Client: The target is a chemotaxis protein, or possibly one domain of it, with this sequence: MNAQRRNLIKAVLADLADLRGRVETIQSEEQDAFDNMPESLQATERGQANEAASEALDEALSAFDEIGSSLNEAMA

The starting binder is a nanobody: QVQLVESGGGLVQAGGSLRLSCAASESILSFNSIGWFRQAPGPEREFVATIIIALNGAYYRNSVKGRFTISRDNAKNTVYLQMNNMKPEDTAVYYCAASRRGGRLVARNFAYWGQGTQVTVSS

In silico complex, binder last:
């Protein structure tokens, strides 16, 4: 790993941090939309789809963190 | 056993500033995330600010953006929360918390907690 490639990886990590923040915001909005539904609407297919989307976005947040870990290992 | 010890809490006038510290008993680089939650009188600990270590990214609750700044000193295994322009609504017990797992920045995802430090903002 040379200095140029290390600096390129650091730039990628900065972009990932920004994108992760944007996904966290989307996930929070999706979860809030579900949480603010009456229970009768939460049980519908539409309500369950909102919950499933929120869960998929939470999995995406975990994946960002794993990519960050792998990129740091490359720079070790 | 991971230990997190908060300091710097106290009484401050509205508009004032306060700086919290969290000393970890091990390298903070071992965590996925480390940061701050708070609990006012009421049901739940709410997210305030967190660093995701691998991304070197700082994330904030919307109501504190622009007023609070999270930072770290890796050599001292310490995380800081600089709280400026404080409001009575910021009155709470502030907790340092850490997680080794990725994911959503919510209290249930954090396995390690300090004992808390009281912050009181008088009007």
């Amino acid at each position: 790993m040379n200095a140029q490639r290390r600096n390129l990886i650091k730039a990628v990590l900065a972009d990932l941090a920004d994108l992760r923040g944007r996904v966290e915001t989307i996930q929070s909005e999706e979860q809030d939309a579900f949480d603010n539904m009456p229970e009768s609407l939460q049980a519908t297919e539409r309500g369950q789809a909102n919950e499933a989307a929120s869960e998929a976005l939470d999995e995406a947040l975990s994946a960002f963190d794993e990519i960050g870990s792998s990129l740091n290992e490359a720079m070790a | 056993q991971v230990q997190l010890v908060e300091s710097g809490g106290g009484l401050v006038q509205a508009g004032g500033s306060l700086r919290l510290s969290c000393a970890a008993s091990e390298s903070i680089l071992s965590f996925n995330s480390i940061g701050w939650f708070r609990q006012a009188p009421g049901p739940e600990r709410e997210f305030v600010a967190t660093i995701i270590i691998a991304l070197n990214g700082a994330y904030y609750r919307n109501s504190v953006k622009g007023r609070f700044t999270i930072s770290r000193d890796n050599a001292k295994n310490t995380v800081y929360l600089q709280m400026n322009n404080m409001k009575p609504e910021d009155t709470a017990v502030y907790y340092c918390a850490a997680s080794r797992r990725g994911g959503r920045l919510v209290a249930r995802n954090f396995a390690y907690w300090g004992q808390g430090t009281q912050v009181t903002v008088s009007s």

Where does it sit?

Consultant: On a helical surface, with residues numbered sequentially along each chain rather than by an antibody scheme. The binder's CDR2 loop lies against target Leu16, Ala17, Arg20 and Gly21 and reaches Asn72. CDR3 meets target Glu24, Gln27, Asp58 and Ser62, and all three loops touch Asp65. Every complex here is a model, and every binding outcome is a prediction drawn from it, not a measurement.

Client: Each step mutates the binder and is compared with the reference, the best design so far. First is L105S. Leu105 rests against target Glu24 and shares a backbone hydrogen bond with it.

Consultant: The modelled interface deteriorates sharply, leaving no reliable placement for the binder. Serine offers the same backbone, so the likely loss is leucine's nonpolar bulk against Glu24. Even a charged residue has a carbon stem to cover.

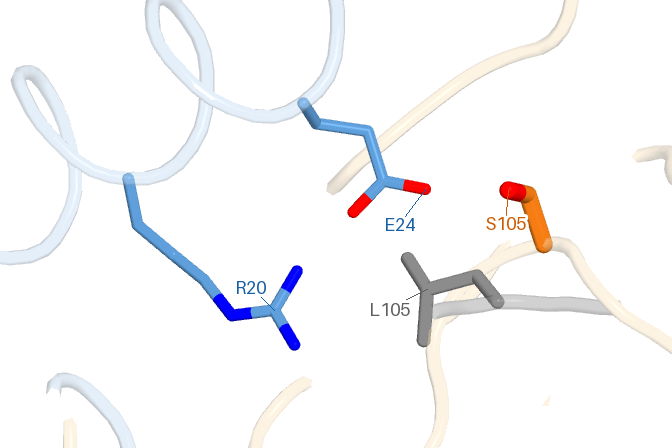
L105S overlaid on the reference pose near target Arg20 and Glu24, with the old side chain gray, the new one orange and target residues blue. Each close-up shows one of several predicted models, with close polar atoms joined by dashes; the text follows the consensus of the predictions, so the two can differ.

Client: What about G102F? Gly102 only grazes target Ser62 and Asp65.

Consultant: The calculation favors it, and it becomes the reference. Phe102 lies across target Ser62, Asp65 and Glu66, covering surface that glycine leaves open. That apparently outweighs binder Asn32 and Ile52 losing their packing with Asp65.

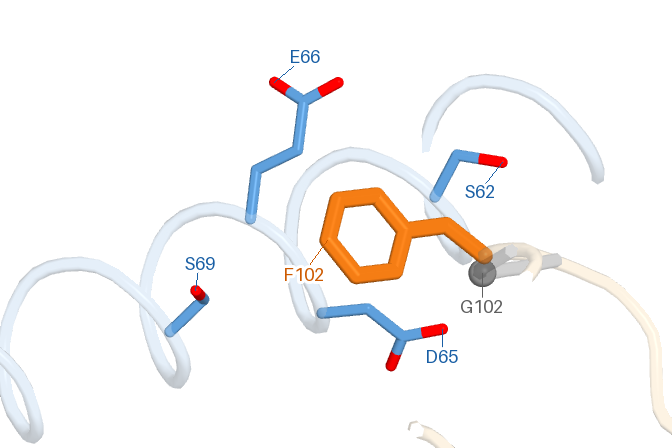
G102F beside target Ser62, Asp65, Glu66 and Ser69.

Client: Next come L55V, F102Y and R104Y. Leu55 touches target Ala17 and Arg20, Phe102 covers that Ser62 patch, and Arg104 meets Gln27 and forms a salt bridge with Asp58.

Consultant: They are expected to reduce affinity greatly, and no dependable pose emerges. Tyrosine cannot keep the salt bridge and valine has less reach than leucine, but no single mutation can be blamed.

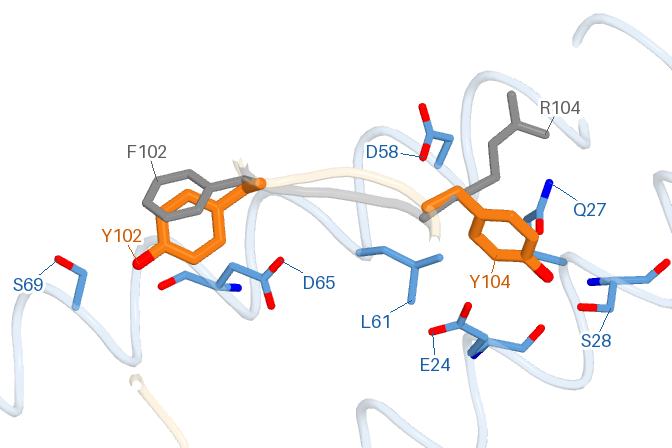
R104Y and F102Y on the reference pose, near target Gln27, Asp58 and Asp65.

Client: And I52N, Y59I and L105R? Ile52 leans on target Arg20, and Leu105 on Glu24. Tyr59 covers Ala17, Arg20 and Gly21, hydrogen bonding to the Ala17 backbone.

Consultant: These are strongly disfavored by the calculation, which cannot settle the binder. Isoleucine lacks tyrosine's hydrogen-bonding hydroxyl, and two nonpolar contacts turn polar. Any attraction between Arg105 and target Glu24 seems insufficient to compensate.

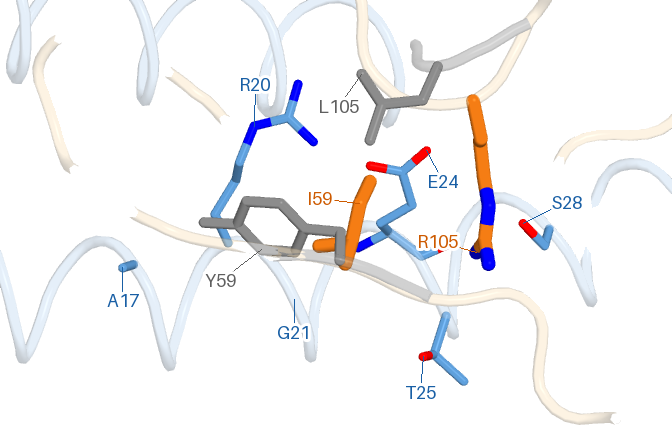
Y59I and L105R on the reference pose, near target Ala17, Arg20, Gly21 and Glu24.

Client: Take A54S, Y59H and G103A. Ala54 touches target Gly68 and has a backbone hydrogen bond with Asn72, Tyr59 bonds to Ala17, and Gly103 makes backbone hydrogen bonds with Arg20 and Asp65.

Consultant: The modelled interface deteriorates badly, and the docking is uncertain. Histidine may be too short to reach Ala17, or a methyl at 103 may crowd a backbone lying close to the target.

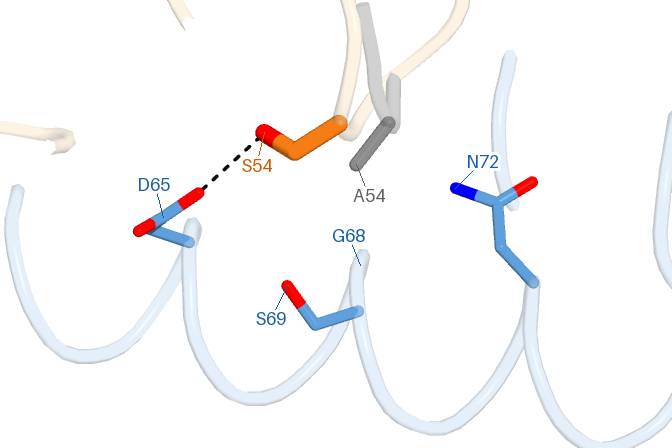
A54S beside target Asp65, Gly68, Ser69 and Asn72.

Client: How about N32K, A54V and L55A? Asn32 now just brushes target Asp65, Ala54 sits at Gly68 and Asn72, and Leu55 at Ala17 and Arg20.

Consultant: A large drop in affinity is predicted, with no trustworthy pose. Lysine might suit Asp65, but alanine removes most of the side chain at 55, and branched valine may crowd the helix at Gly68.

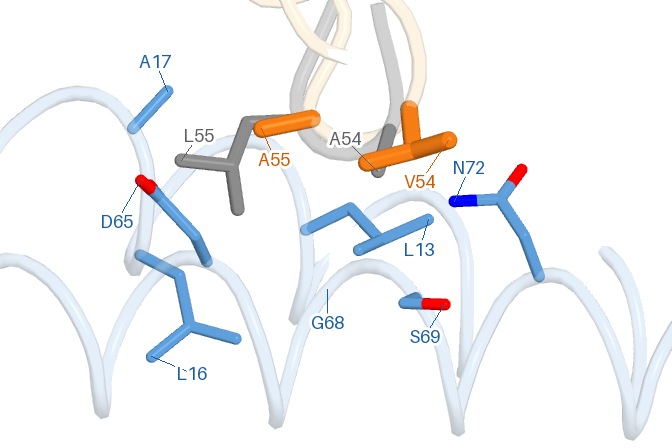
L55A and A54V on the reference pose, near target Leu16, Ala17, Gly68 and Asn72.

Client: Now L55Y, F102S and L105G, where the old residues cover target Ala17 and Arg20, the Ser62 patch, and Glu24, respectively.

Consultant: The calculation heavily disfavors them and finds no convincing arrangement. Stripping the side chain from 105 echoes the serine result and could suffice, so this says little about Tyr55 or Ser102.

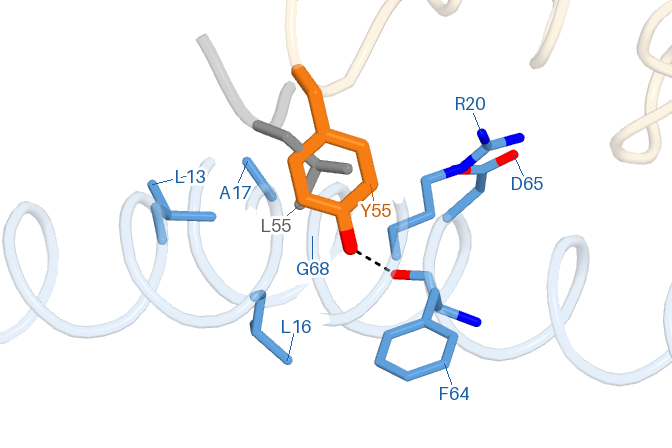
L55Y among target Leu16, Ala17, Arg20 and Phe64.

Client: What of I52T, L55F and F102L? Ile52 and Leu55 share target Arg20, while Phe102 spans Ser62, Asp65 and Glu66.

Consultant: Predicted affinity falls steeply, and the binder's position is unresolved. The replacements at 55 and 102 stay hydrophobic, so shape may matter there, or the more polar threonine may serve Arg20 poorly.

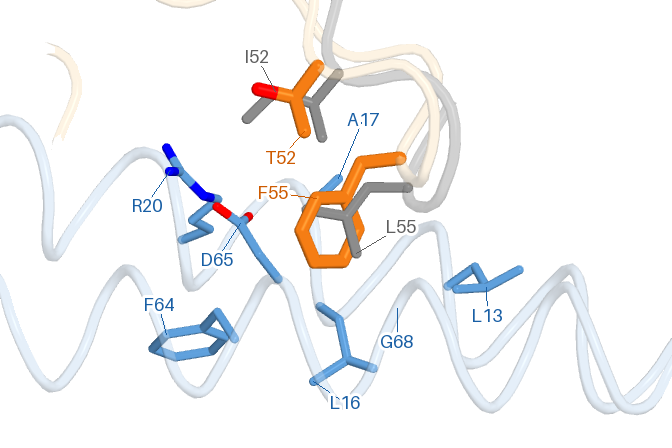
L55F and I52T near target Leu16, Ala17, Arg20 and Phe64.

Client: Then Y59T, R104K and L105Y. Tyr59 bonds to target Ala17, Arg104 pairs with Asp58, and Leu105 covers Glu24.

Consultant: The modelled interface deteriorates severely, without a credible pose. Lysine keeps the charge, but threonine is unlikely to span tyrosine's distance to Ala17, and a ring at 105 may fit badly.

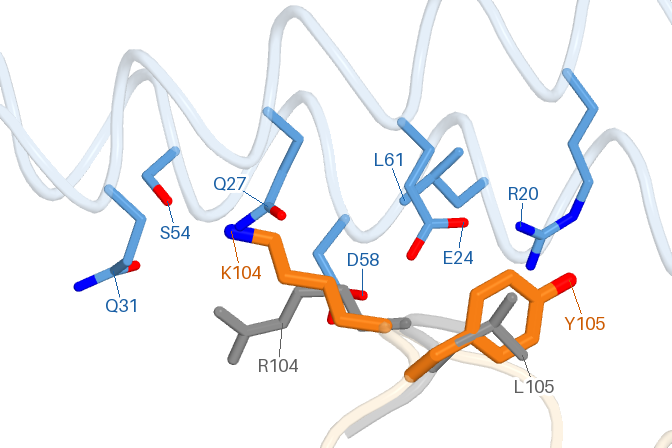
R104K and L105Y on the reference pose, near target Glu24, Gln27 and Asp58.

Client: Consider I52F, F102K and G103R. Ile52 contacts target Arg20, Phe102 reaches Asp65 and Glu66, and Gly103 bonds to Arg20 and Asp65.

Consultant: This set is expected to reduce affinity markedly, and its placement is unreliable. Positive charge looks suitable near those acids, but added bulk at 52 or 103 may block a close approach.

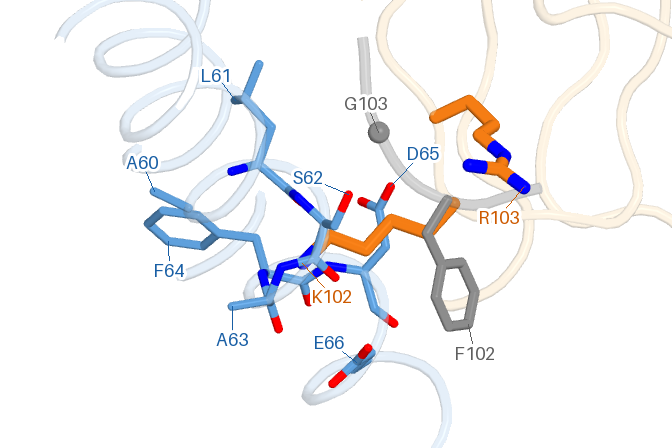
F102K and G103R on the reference pose, near target Ser62, Asp65 and Glu66.

Client: And L29S, I52V and F102G? Leu29 has no lasting target contact, Ile52 touches Arg20, and Phe102 covers the Ser62 patch.

Consultant: The modelled interface is about as good as before, so the reference stays. Ser29 remains uninvolved, Val52 keeps Arg20, and Gly102 only skims Ser62 and Asp65. Meanwhile binder Asn32 touches and hydrogen bonds to Asp65, and Leu55 regains target Leu16. Those gains plausibly offset the missing ring.

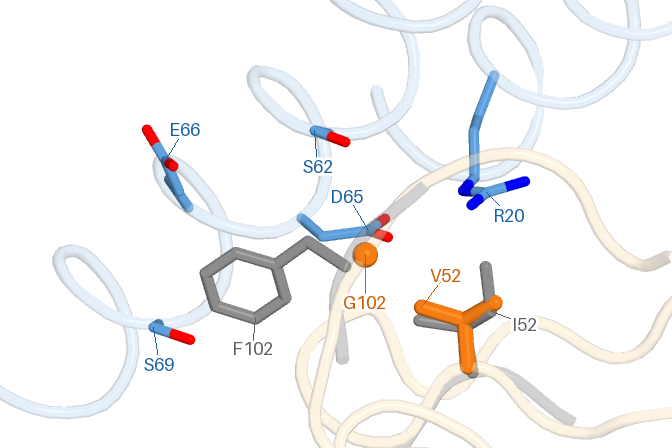
F102G and I52V near target Arg20, Ser62, Asp65 and Glu66.

Client: Next are I52T, L55W and F102V, again changing the pair on target Arg20 and the ring over Ser62, Asp65 and Glu66.

Consultant: They are strongly disfavored by the calculation, with no clear docking. Tryptophan may be too large for leucine's place, although Thr52 appears in an earlier losing set and is equally suspect.

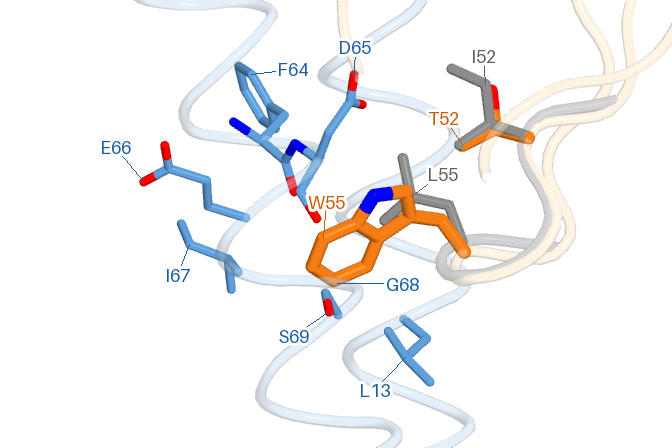
L55W and I52T on the reference pose, near target Leu13, Phe64, Asp65 and Gly68.

Client: What about I52V, R100K and F102R? Ile52 meets target Arg20, Arg100 has no consistent target partner, and Phe102 lies on the Ser62 patch.

Consultant: Together they are expected to enhance affinity, and all carry forward into the new reference. Val52 holds Arg20 and Lys100 stays uninvolved. Arg102 covers target Ser62, Asp65 and Glu66, while binder Asn32 bonds to Asp65 and Leu55 reaches Leu16. This seems to unite phenylalanine's coverage with the gains of the earlier Val52 variant, and arginine's charge suits the acidic patch. Still, no mutation is isolated.

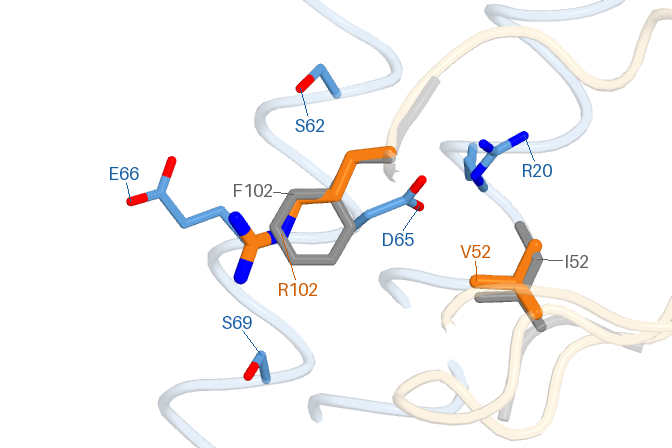
F102R and I52V near target Arg20, Ser62, Asp65 and Glu66.

Client: Now R104T alone. Arg104 lies against target Gln27 and Asp58, with a backbone hydrogen bond to Asp58.

Consultant: The modelled interface deteriorates drastically, and no pose is dependable. In this setting, the loop may miss arginine's long reach or its positive charge near Asp58.

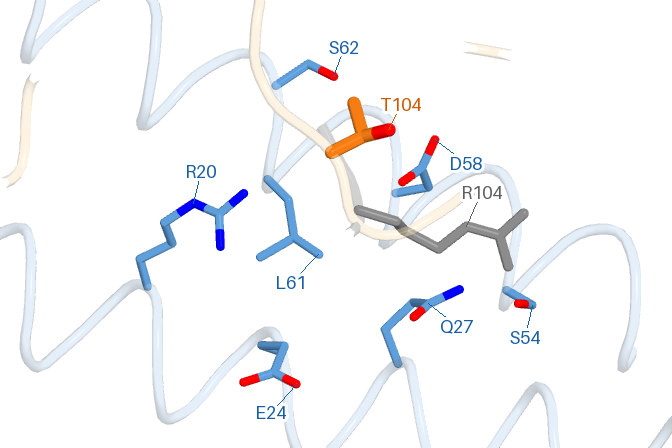
R104T near target Glu24, Gln27, Asp58 and Leu61.

Client: How do A54P, G57S and Y59G fare? Ala54 meets target Gly68 and Asn72, Gly57 grazes Ala17, and Tyr59 bonds to Ala17 while covering Arg20 and Gly21.

Consultant: The calculation disfavors them by a wide margin, though a pose survives. Pro54 keeps the Asn72 bond and touches Asp65, Gly68 and Ser69, and Ser57 still only grazes Ala17. Gly59 loses regular contact with the target, and binder Leu55 loses Leu16. The missing tyrosine is the likeliest cause.

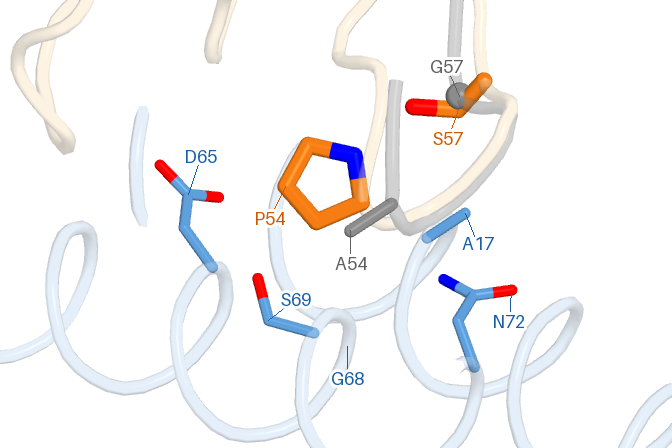
A54P and G57S near target Ala17, Gly68, Ser69 and Asn72.

Client: And V52A, L55T and G103Y? Val52 touches target Arg20, Leu55 nestles among Leu16, Ala17, Arg20 and Phe64, and Gly103 bonds to Arg20 and Asp65.

Consultant: Much weaker binding is predicted, with the placement in doubt. Two hydrophobic side chains shrink, and tyrosine adds bulk where the backbone approaches the target. Either could be responsible.

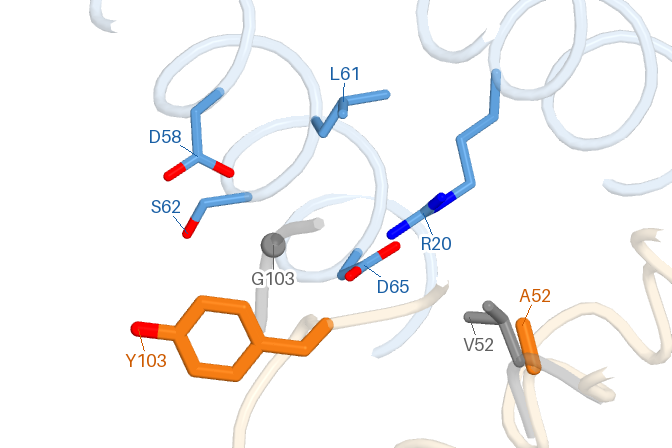
G103Y and V52A on the reference pose, near target Arg20, Ser62 and Asp65.

Client: Take R104T, L105I and R108S. Arg104 contacts target Gln27 and Asp58, Leu105 rests on Glu24, and Arg108 has no stable target contact.

Consultant: The modelled interface improves, making this the reference. Thr104 keeps Gln27 and the backbone bond to Asp58, and adds a side-chain hydrogen bond to Asp58. Ile105 preserves the packing and backbone bond with Glu24, while Ser108 stays uninvolved. Binder Arg101 now forms a salt bridge with Asp58, and Arg102 with Glu66.

Since R104T alone is disfavored, its effect depends on L105I, R108S or both. Perhaps they let the loop settle so that Arg101 supplies the charge at Asp58, but the contacts don't reveal which matters.

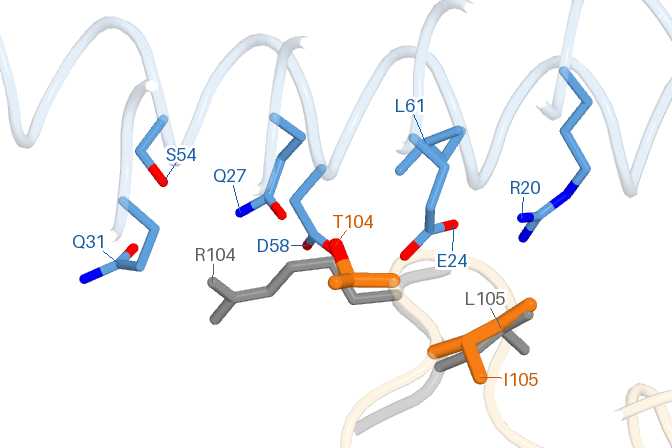
R104T and L105I near target Glu24, Gln27 and Asp58.

Client: Which design is best overall?

Consultant: That one, with a confidently modelled interface and far better predicted binding than the start. It carries I52V, R100K, G102R, R104T, L105I and R108S: QVQLVESGGGLVQAGGSLRLSCAASESILSFNSIGWFRQAPGPEREFVATIVIALNGAYYRNSVKGRFTISRDNAKNTVYLQMNNMKPEDTAVYYCAASKRRGTIVASNFAYWGQGTQVTVSS

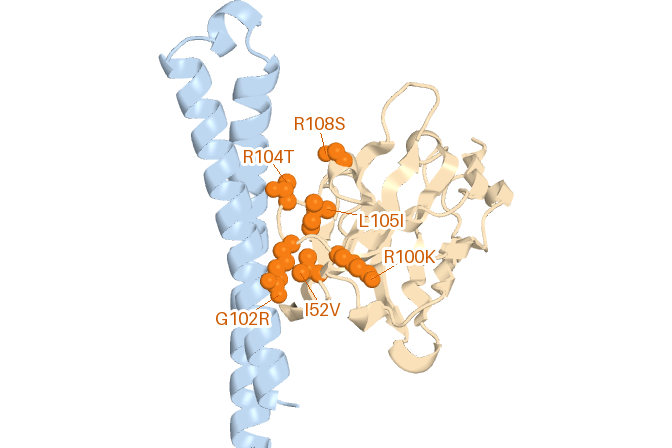
The final complex, with the target pale blue, the binder pale orange and side chains that differ from the start as orange spheres.

Client: So what does this target want from a binder?

Consultant: The predictions favor nonpolar cover around target Leu16, Ala17, Arg20 and Phe64, supplied by binder Val52 and Leu55, with Tyr59 hydrogen bonding to the Ala17 backbone. Binder Ala54 sits compactly at Gly68 and bonds to Asn72.

Along the acidic surface, they favor arginines at binder 101 and 102 for target Asp58 and Glu66, and Asn32 for Asp65. Gly103 lets the backbone bond to Arg20 and Asp65. Position 104 works as arginine, or as threonine alongside Ile105 and Ser108, and 105 does best with leucine or isoleucine against Glu24.

The calculation argues against serine at 105 and against R104T alone. It also cautions against enlarging Gly103 or replacing Leu55 or Tyr59, though those warnings come only from combined mutations.